User: An exposed tryptophan marks this site on ribonuclease P protein component 3 from Pyrococcus abyssi. What surrounds it?

Target: MAGGGGLKFVEMDVRNDDAYKLAKEWFDEVVFSVKFQDSIDKELLREAERNYGLVAILLVNPRLSIVKEAVQRFKQNYLIYVESSDLRTIRYSIERGVDAIISPWVGRKDPGIDHTLARMMAKKGVALGFSLRPLLEASPYDKANILKFMRKAWQLTNKYKVKRFITSSANEKWHIRWPRDLATLGIIIGMEVQQAKAALSTYPDIILKRLK

Starting minibinder: DKELRKRAKELAKEVKEVLKDDKEIKKLHKKYLKGIDVLTNGQIVMILLILISHGINNAKNAGDKDKAKENFELYKKAKKLERKIQEQELKEKK

Folding the sequences together gives this model.
Amino acid sequence: MAGGGGLKFVEMDVRNDDAYKLAKEWFDEVVFSVKFQDSIDKELLREAERNYGLVAILLVNPRLSIVKEAVQRFKQNYLIYVESSDLRTIRYSIERGVDAIISPWVGRKDPGIDHTLARMMAKKGVALGFSLRPLLEASPYDKANILKFMRKAWQLTNKYKVKRFITSSANEKWHIRWPRDLATLGIIIGMEVQQAKAALSTYPDIILKRLK
Amino acid sequence: DKELRKRAKELAKEVKEVLKDDKEIKKLHKKYLKGIDVLTNGQIVMILLILISHGINNAKNAGDKDKAKENFELYKKAKKLERKIQEQELKEKK
């Protein structure tokens, strides 16, 4: 993959085939996330890799043993994402050095990370993923609360220089936004314009280098 | 596209008027929609949905049922516009 000139925009977490096809038209690179909870299916991962190329293992509310297995057996070939509202799981995943924690504020009454966890994320190279879809799906009342926690999480991310990205986390094509519109989520949560663009370009590039 | 642009700007004005008494939302409207002419329709409507959501939250917390109902109608209007903008973007294959 040769980098031409200019910024390359990346969708780091697309969870649906139709959404993937649309994202491929609007973004330079797209990572397809294969969802697991109780066990990791190697055959499904191989098929996804053949169909999509760049693949992440997305662990949703996993047991700690599954996080351990993902890092030990699969991190060489795949990104490892954890999406959980459970503080013990979030902390363990950071300690194990997964590639990203996705939207830990969803299902919580706080951001899901604090100063201690943010510092550890920076040290371990664990990114924080800021998902659009939960905001889109939330009731109007819940949208305001989720945004409050995303803003607090951004402040910690910025302070401790945690790797970060903005993503749709799309389950259907209607969750996909083209890059300029998706970057607006960054602005709304308190990023400067250049930081929002970097969360769709520079930081995804850094994270993806591990696989290349 | 030209018609959707007009509707997006009109909705931004309506949101400003309906939520004018909320000091924090007034500040955010000014901050985010400054330079509205350089924003895409998608950017405008995303911002408006967030501002209206804050207005709904604030009205419910204050026990103001009439205001909450008014703000929710505005929210539905913004959601309809959002879908039309997305449908247009798919036709243009951007």
């Amino acid at each position: 993959m040769a980098g031409g000139g200019g910024l390359k925009f990346v969708e780091m977490d697309v969870r649906n085939d139709d959404a993937y096809k649309l994202a491929k038209e609007w973004f330079d690179e797209v990572v397809f996330s294969v969802k697991f909870q109780d066990s990791i299916d190697k055959e499904l991962l191989r098929e996804a890799e053949r169909n999509y190329g760049l693949v992440a293992i997305l662990l949703v509310n996993p047991r700690l043993s599954i996080v351990k297995e993902a890092v030990q057996r699969f991190k060489q070939n795949y990104l490892i994402y954890v999406e959980s509202s459970d503080l013990r799981t979030i902390r363990y995943s950071i300690e194990r050095g997964v590639d990203a924690i996705i939207s830990p504020w969803v299902g919580r009454k706080d951001p899901g990370i604090d100063h201690t966890l943010a510092r550890m994320m920076a040290k371990k190279g664990v990114a924080l993923g800021f998902s659009l879809r939960p905001l889109l799906e939330a009731s109007p009342y819940d949208k305001a609360n989720i945004l409050k926690f995303m803003r607090k999480a951004w402040q910690l991310t910025n302070k401790y220089k945690v790797k970060r990205f903005i993503t749709s986390s799309a389950n259907e094509k209607w969750h996909i936004r083209w890059p300029r519109d998706l970057a607006t989520l960054g602005i709304i949560i308190g990023m400067e314009v250049q930081q929002a663009k970097a969360a769709l370009s520079t930081y995804p590039d850094i994270i993806l280098k591990r696989l290349k | 596209d030209k018609e959707l642009r007009k509707r997006a700007k009109e909705l931004a004005k309506e949101v400003k008027e309906v939520l004018k008494d909320d000091k924090e939302i007034k500040k955010l409207h000014k901050k985010y929609l400054k330079g509205i002419d350089v924003l895409t329709n998608g950017q405008i409507v995303m911002i408006l949905l967030i501002l209206i959501s804050h207005g709904i939250n604030n009205a419910k917390n204050a026990g103001d049922k009439d205001k909450a109902k008014e703000n929710f109608e505005l929210y539905k209007k913004a959601k309809k516009l959002e879908r039309k903008i997305q449908e247009q973007e798919l036709k243009e294959k951007k």

Advisor: That tryptophan, W174, lies near the target's W26, W178 and charged R177, R180 and D181. The site continues across I188 to P140 and Y141. Every structure and outcome here is a computational estimate, with nothing measured.

User: In each round, I name binder changes and the target residues they concern. Take Y to L at position 32, K to M at 60, L to E at 90 and K to L at 94. Y32 touches R151, I187 and I188, K60 meets Y141, L90 covers L22 and W174, and K94 grazes W26. Is the binder predicted to stick better?

Advisor: No, predicted binding is far worse, and no reliable complex emerges. Losing tyrosine's hydrogen bonds or putting charge against a greasy patch could be responsible.

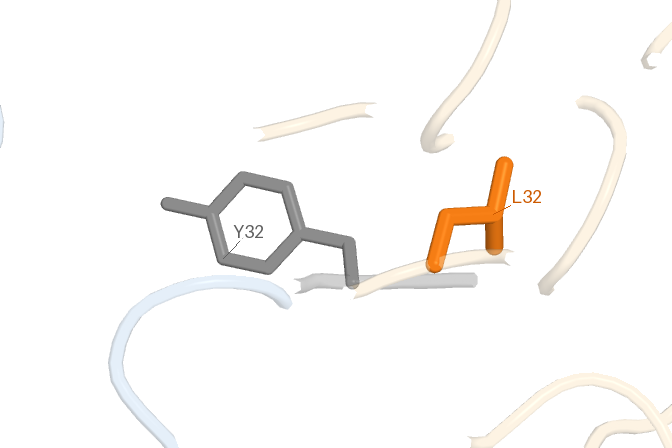
Y to L at 32, with the old binder overlaid on the new pose: old side chain gray, new orange, and no target residue (otherwise blue) near enough to draw. The close-ups each come from a single predicted structure, whose polar contacts are dashed; the description keeps to bonds found in a majority of the models.

User: Suppose we change L to W at 39, G to N at 42, H to Y at 54 and K to Y at 94. H54 rests on A144, while the others skim R180, D181 and W26, respectively. What happens?

Advisor: Binding is expected to weaken greatly. N42 hydrogen-bonds to D181 and Y54 to R151, but W39 and Y94 find no steady partner. The binder's Q43 loses its bond to R180 and T40 leaves W178, which may outweigh the gains.

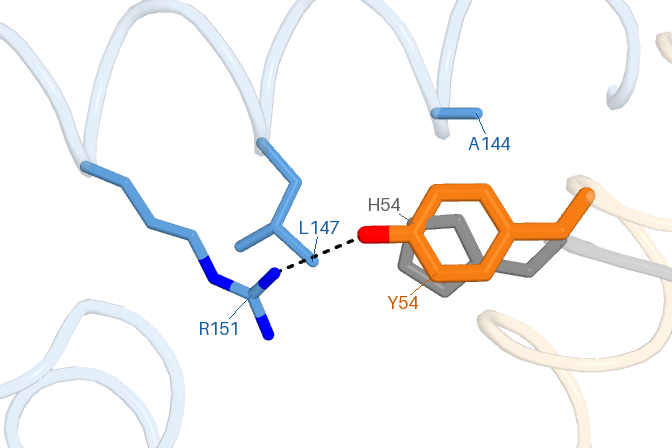
H to Y at 54, with target A144, L147 and R151.

User: Rank this against the start: T to V at 40, I to F at 50, N to L at 57 and E to F at 89. T40 hydrogen-bonds to D181, I50 meets L135 and I188, N57 bonds to Y141's backbone, and E89 lies against W26 near D181.

Advisor: The start is predicted to bind far more strongly. The variant has no dependable placement, so the cause is unclear, though valine cannot keep threonine's hydrogen bond.

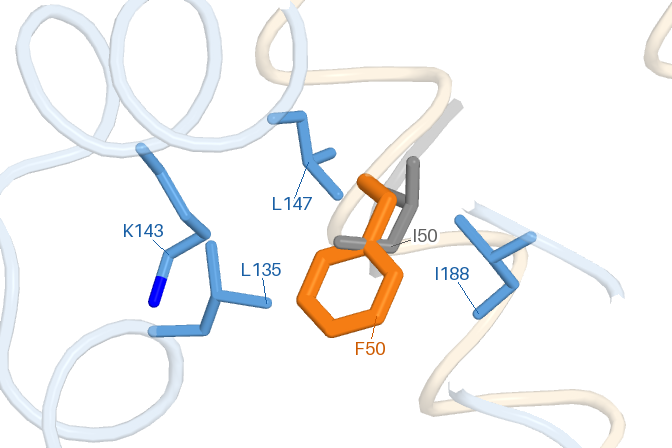
I to F at 50, with target L135, K143, L147 and I188.

User: Would T to I at 40, K to Y at 60, N to Y at 61 and E to F at 87 be worse or better? T40 touches W178, R180 and D181, K60 and N61 contact Y141, and E87 leans on W174.

Advisor: Worse, by prediction, and the binder sits differently. Both tyrosines reach the target's L136, while I40 and F87 lack stable contacts. Losing the threonine may again matter, but that change is not isolated.

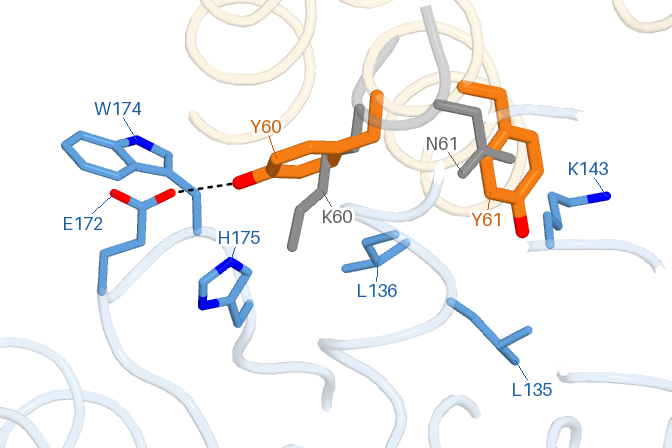
K to Y at 60 and N to Y at 61, old binder overlaid on the new pose, with target L136, K143 and E172.

User: Does modelled binding improve with V to Q at 38, L to E at 39, I to F at 56 and K to W at 94? V38's backbone bonds to R180, I56 rests on P140, and L39 and K94 brush R180 and W26.

Advisor: No, modelled binding is much worse. There is no trustworthy arrangement to explain why, and the start remains the best design so far.

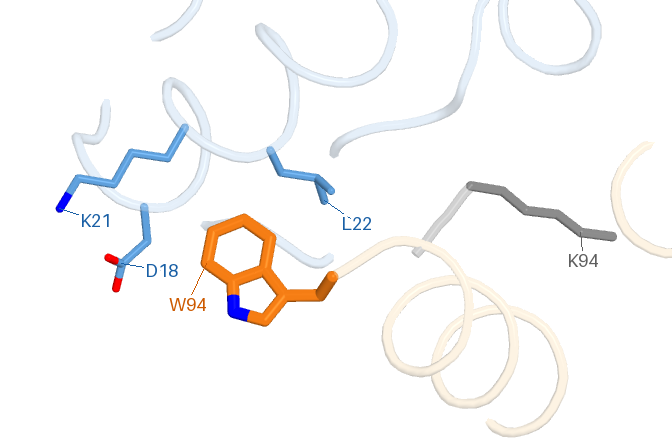
K to W at 94, old binder overlaid on the new pose, with target D18, K21 and L22.

User: Suppose we introduce V to E at 38, I to Y at 50, Y to H at 75 and Q to L at 86. V38 bonds to R180, I50 meets L135 and I188, Y75 contacts P140 and K143, and Q86 bonds to W174's backbone. What follows?

Advisor: Binding is predicted to improve, so all four carry forward. Y50 lies against L147 and I188 and hydrogen-bonds to R151, while L86 covers W174 and R177. E38 keeps the backbone bond, and H75 stays against P140 and K143. Fuller coverage of nonpolar surface plausibly helps.

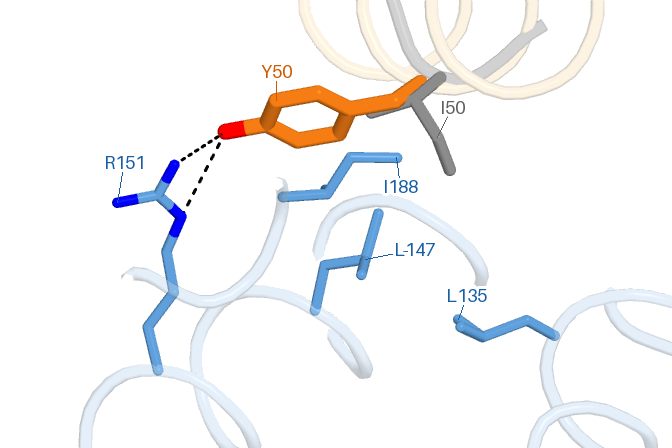
I to Y at 50, with target L135, L147, R151 and I188.

User: Which is predicted to bind more strongly, that design or one adding L to S at 39, H to L at 54, N to I at 57 and E to F at 89? L39 grazes R180, H54 grazes A144, N57 now bonds to N145, and E89 sits near D181.

Advisor: The best design so far has the stronger computed binding. F89 gains W26 and W178, but I57 cannot hydrogen-bond to N145, and S39 and L54 remain marginal. The lost bond may contribute.

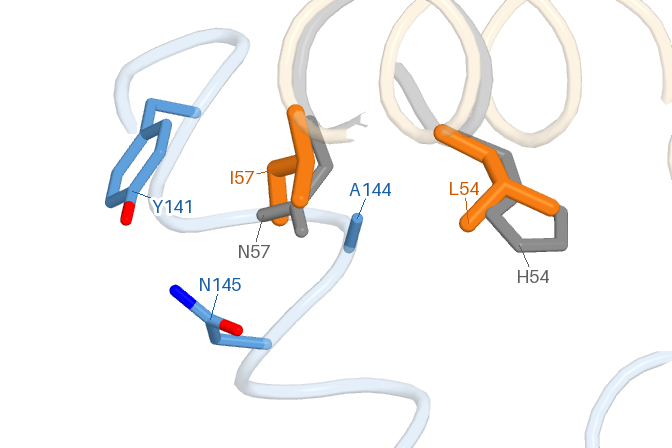
N to I at 57 and H to L at 54, with target Y141, A144 and N145.

User: Would E to Q at 89 and K to R at 94 make things worse or better? E89 faces the similarly charged D181, and K94 just reaches E25.

Advisor: Better, in the prediction, and both are kept. Q89 hydrogen-bonds to D181 and nestles against W26 and W178, while R94 still only skims E25. Replacing repulsion with a hydrogen bond is the likeliest explanation.

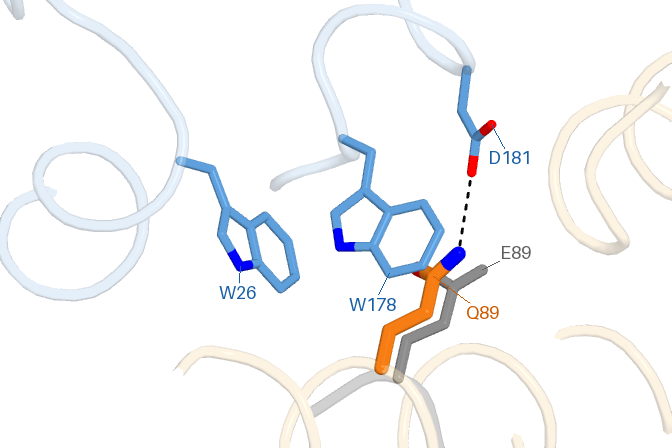
E to Q at 89, with target W26, W178 and D181.

User: Is it expected to hold better with L to I at 49, H to Q at 54, I to A at 56 and L to V at 90? L49 brushes K143, H54 brushes A144, I56 covers P140 and Y141, and L90 meets L22, W26 and W174.

Advisor: Yes, predicted binding improves, making this the best design so far. I49 settles against K143, V90 adds K173, A56 keeps only Y141, and Q54 stays peripheral. Smaller side chains may let the helices seat more closely, since the binder's Y50 gains L135 and K143.

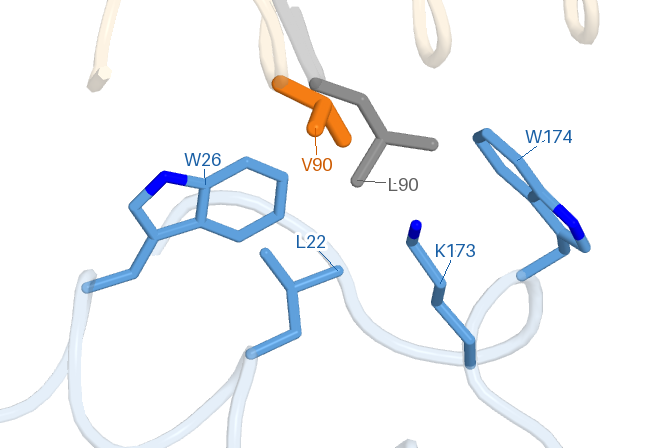
L to V at 90, with target L22, W26, K173 and W174.

User: What would happen with E to Y at 38, Q to Y at 54, A to M at 56 and R to K at 94? E38 bonds to R180, Q54 skims A144 and R151, A56 touches Y141, and R94 grazes E25.

Advisor: Little change is predicted, so none is kept. Y54 bonds to R151 and M56 reaches P140, but losses elsewhere may offset them. Y38 retains the R180 bond, which uses the binder's backbone.

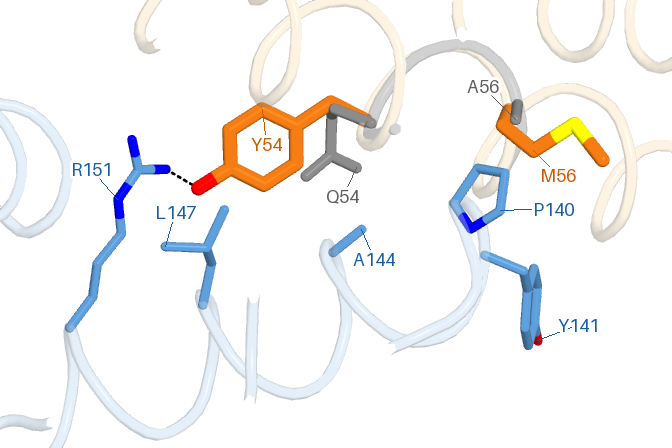
Q to Y at 54 and A to M at 56, with target P140, Y141, A144, L147 and R151.

User: Rank G to S at 42, N to K at 57, F to L at 72 and L to F at 86 against the best design so far. G42 skims D181, N57 meets A144, F72 covers P140 and Y141, and L86 contacts W174 and R177.

Advisor: They look equivalent in the predictions, so nothing carries forward. S42 bonds to D181, L72 keeps both partners, and F86 trades R177 for L22, W26 and K173. K57 bonds to N145 but approaches the target's positive K148, perhaps cancelling the benefit.

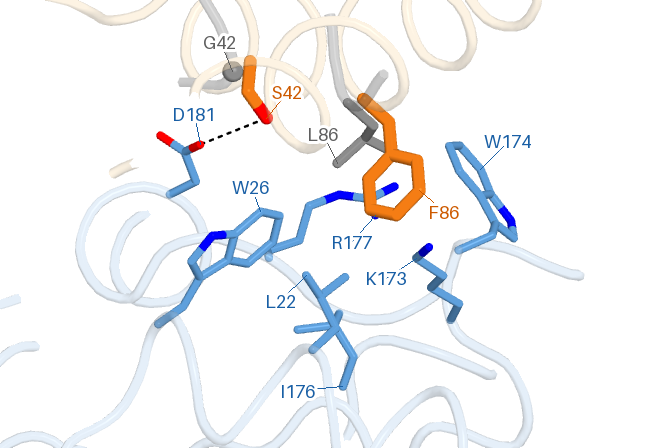
L to F at 86 and G to S at 42, with target L22, W26, K173, W174 and D181.

User: Would Y to F at 32, Y to M at 50, N to K at 57 and Q to R at 89 be worse or better? Y32 touches I187, Y50 spans L135, K143, L147 and I188, N57 meets A144, and Q89 bonds to D181.

Advisor: Neither, as modelled, and the design stays unchanged. F32 keeps I187, M50 reaches tyrosine's partners, R89 forms a salt bridge with D181, and K57 again nears K148. The replacements seem to do much the same jobs.

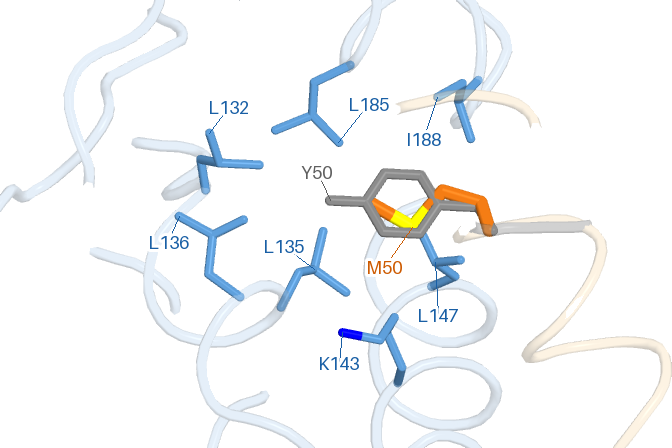
Y to M at 50, with target L135, K143, L147 and I188.

User: Are G to I at 42 and K to F at 60 predicted to help it stick? G42 hardly reaches D181, and K60 rests on Y141.

Advisor: No, computed binding stays roughly level, and neither is kept. I42 presses against D181 and F60 against Y141, but the binder's M46 loses I188, suggesting an even trade.

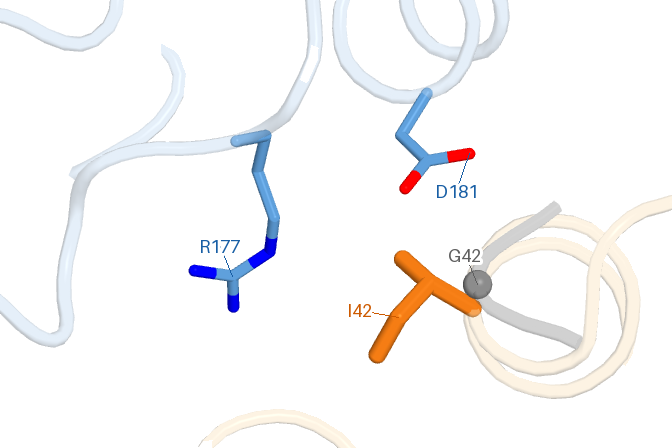
G to I at 42, with target R177 and D181.

User: Suppose we make S to W at 53, H to E at 75, E to Y at 82 and L to Y at 86. S53 and H75 contact P140 and K143, E82 forms a salt bridge with R177, and L86 covers W174 and R177. What happens?

Advisor: Binding is expected to weaken. W53 reaches L135 and both tyrosines make hydrogen bonds, but the salt bridge disappears and E75 only brushes K143. The binder's Q43 and M46 lose contacts with T184, so the added bulk may shift their helix.

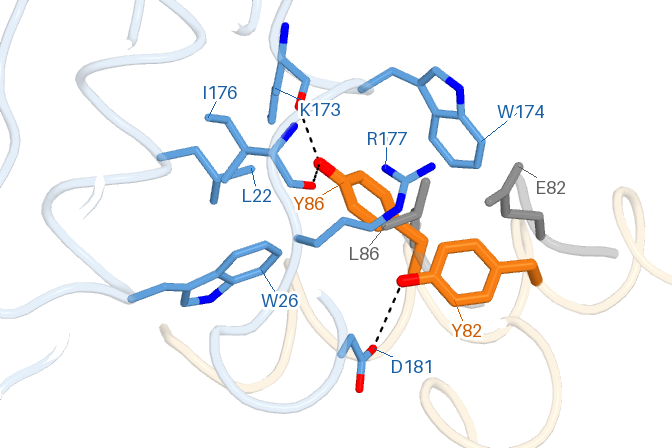
L to Y at 86 and E to Y at 82, with target W26, W174, I176, R177 and D181.

User: Which design is best overall?

Advisor: The one combining the changes from rounds six, eight and nine, predicted to bind far better than the start: DKELRKRAKELAKEVKEVLKDDKEIKKLHKKYLKGIDELTNGQIVMILIYLISQGANNAKNAGDKDKAKENFELHKKAKKLERKILEQQVKEKR

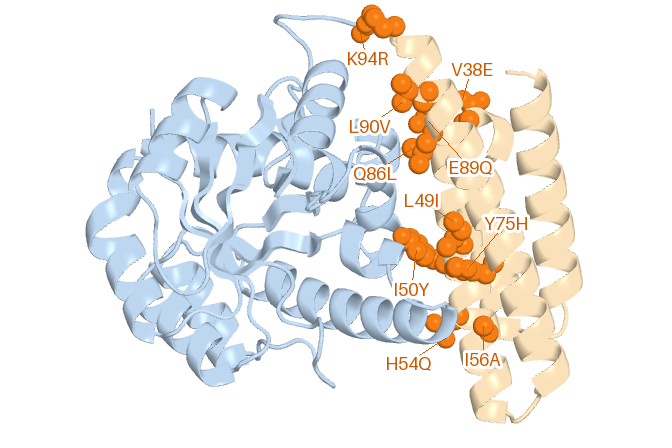
The final complex, target pale blue and binder pale orange, with side chains differing from the start as orange spheres.

User: What does this target want from a binder?

Advisor: The predictions favor nonpolar packing from binder positions 32, 46, 47 and 50 across the target's L135, L147, T184, I187 and I188, with tyrosine or methionine at 50. Around the target's W174, they favor leucine or phenylalanine at 86 and a compact valine at 90. Small residues at 53 and 56 suit the target's P140 and Y141, though 56 tolerates methionine.

The charged patch appears to want polar partners: binder T40 for D181, Q43 for R180 and T184, E82 for R177, and glutamine or arginine at 89 for D181. Because changes come in groups, these preferences are inferences. The predictions argue against an acid at 89, a nonpolar residue at 40, and crowding 53, 82 and 86 with large rings together.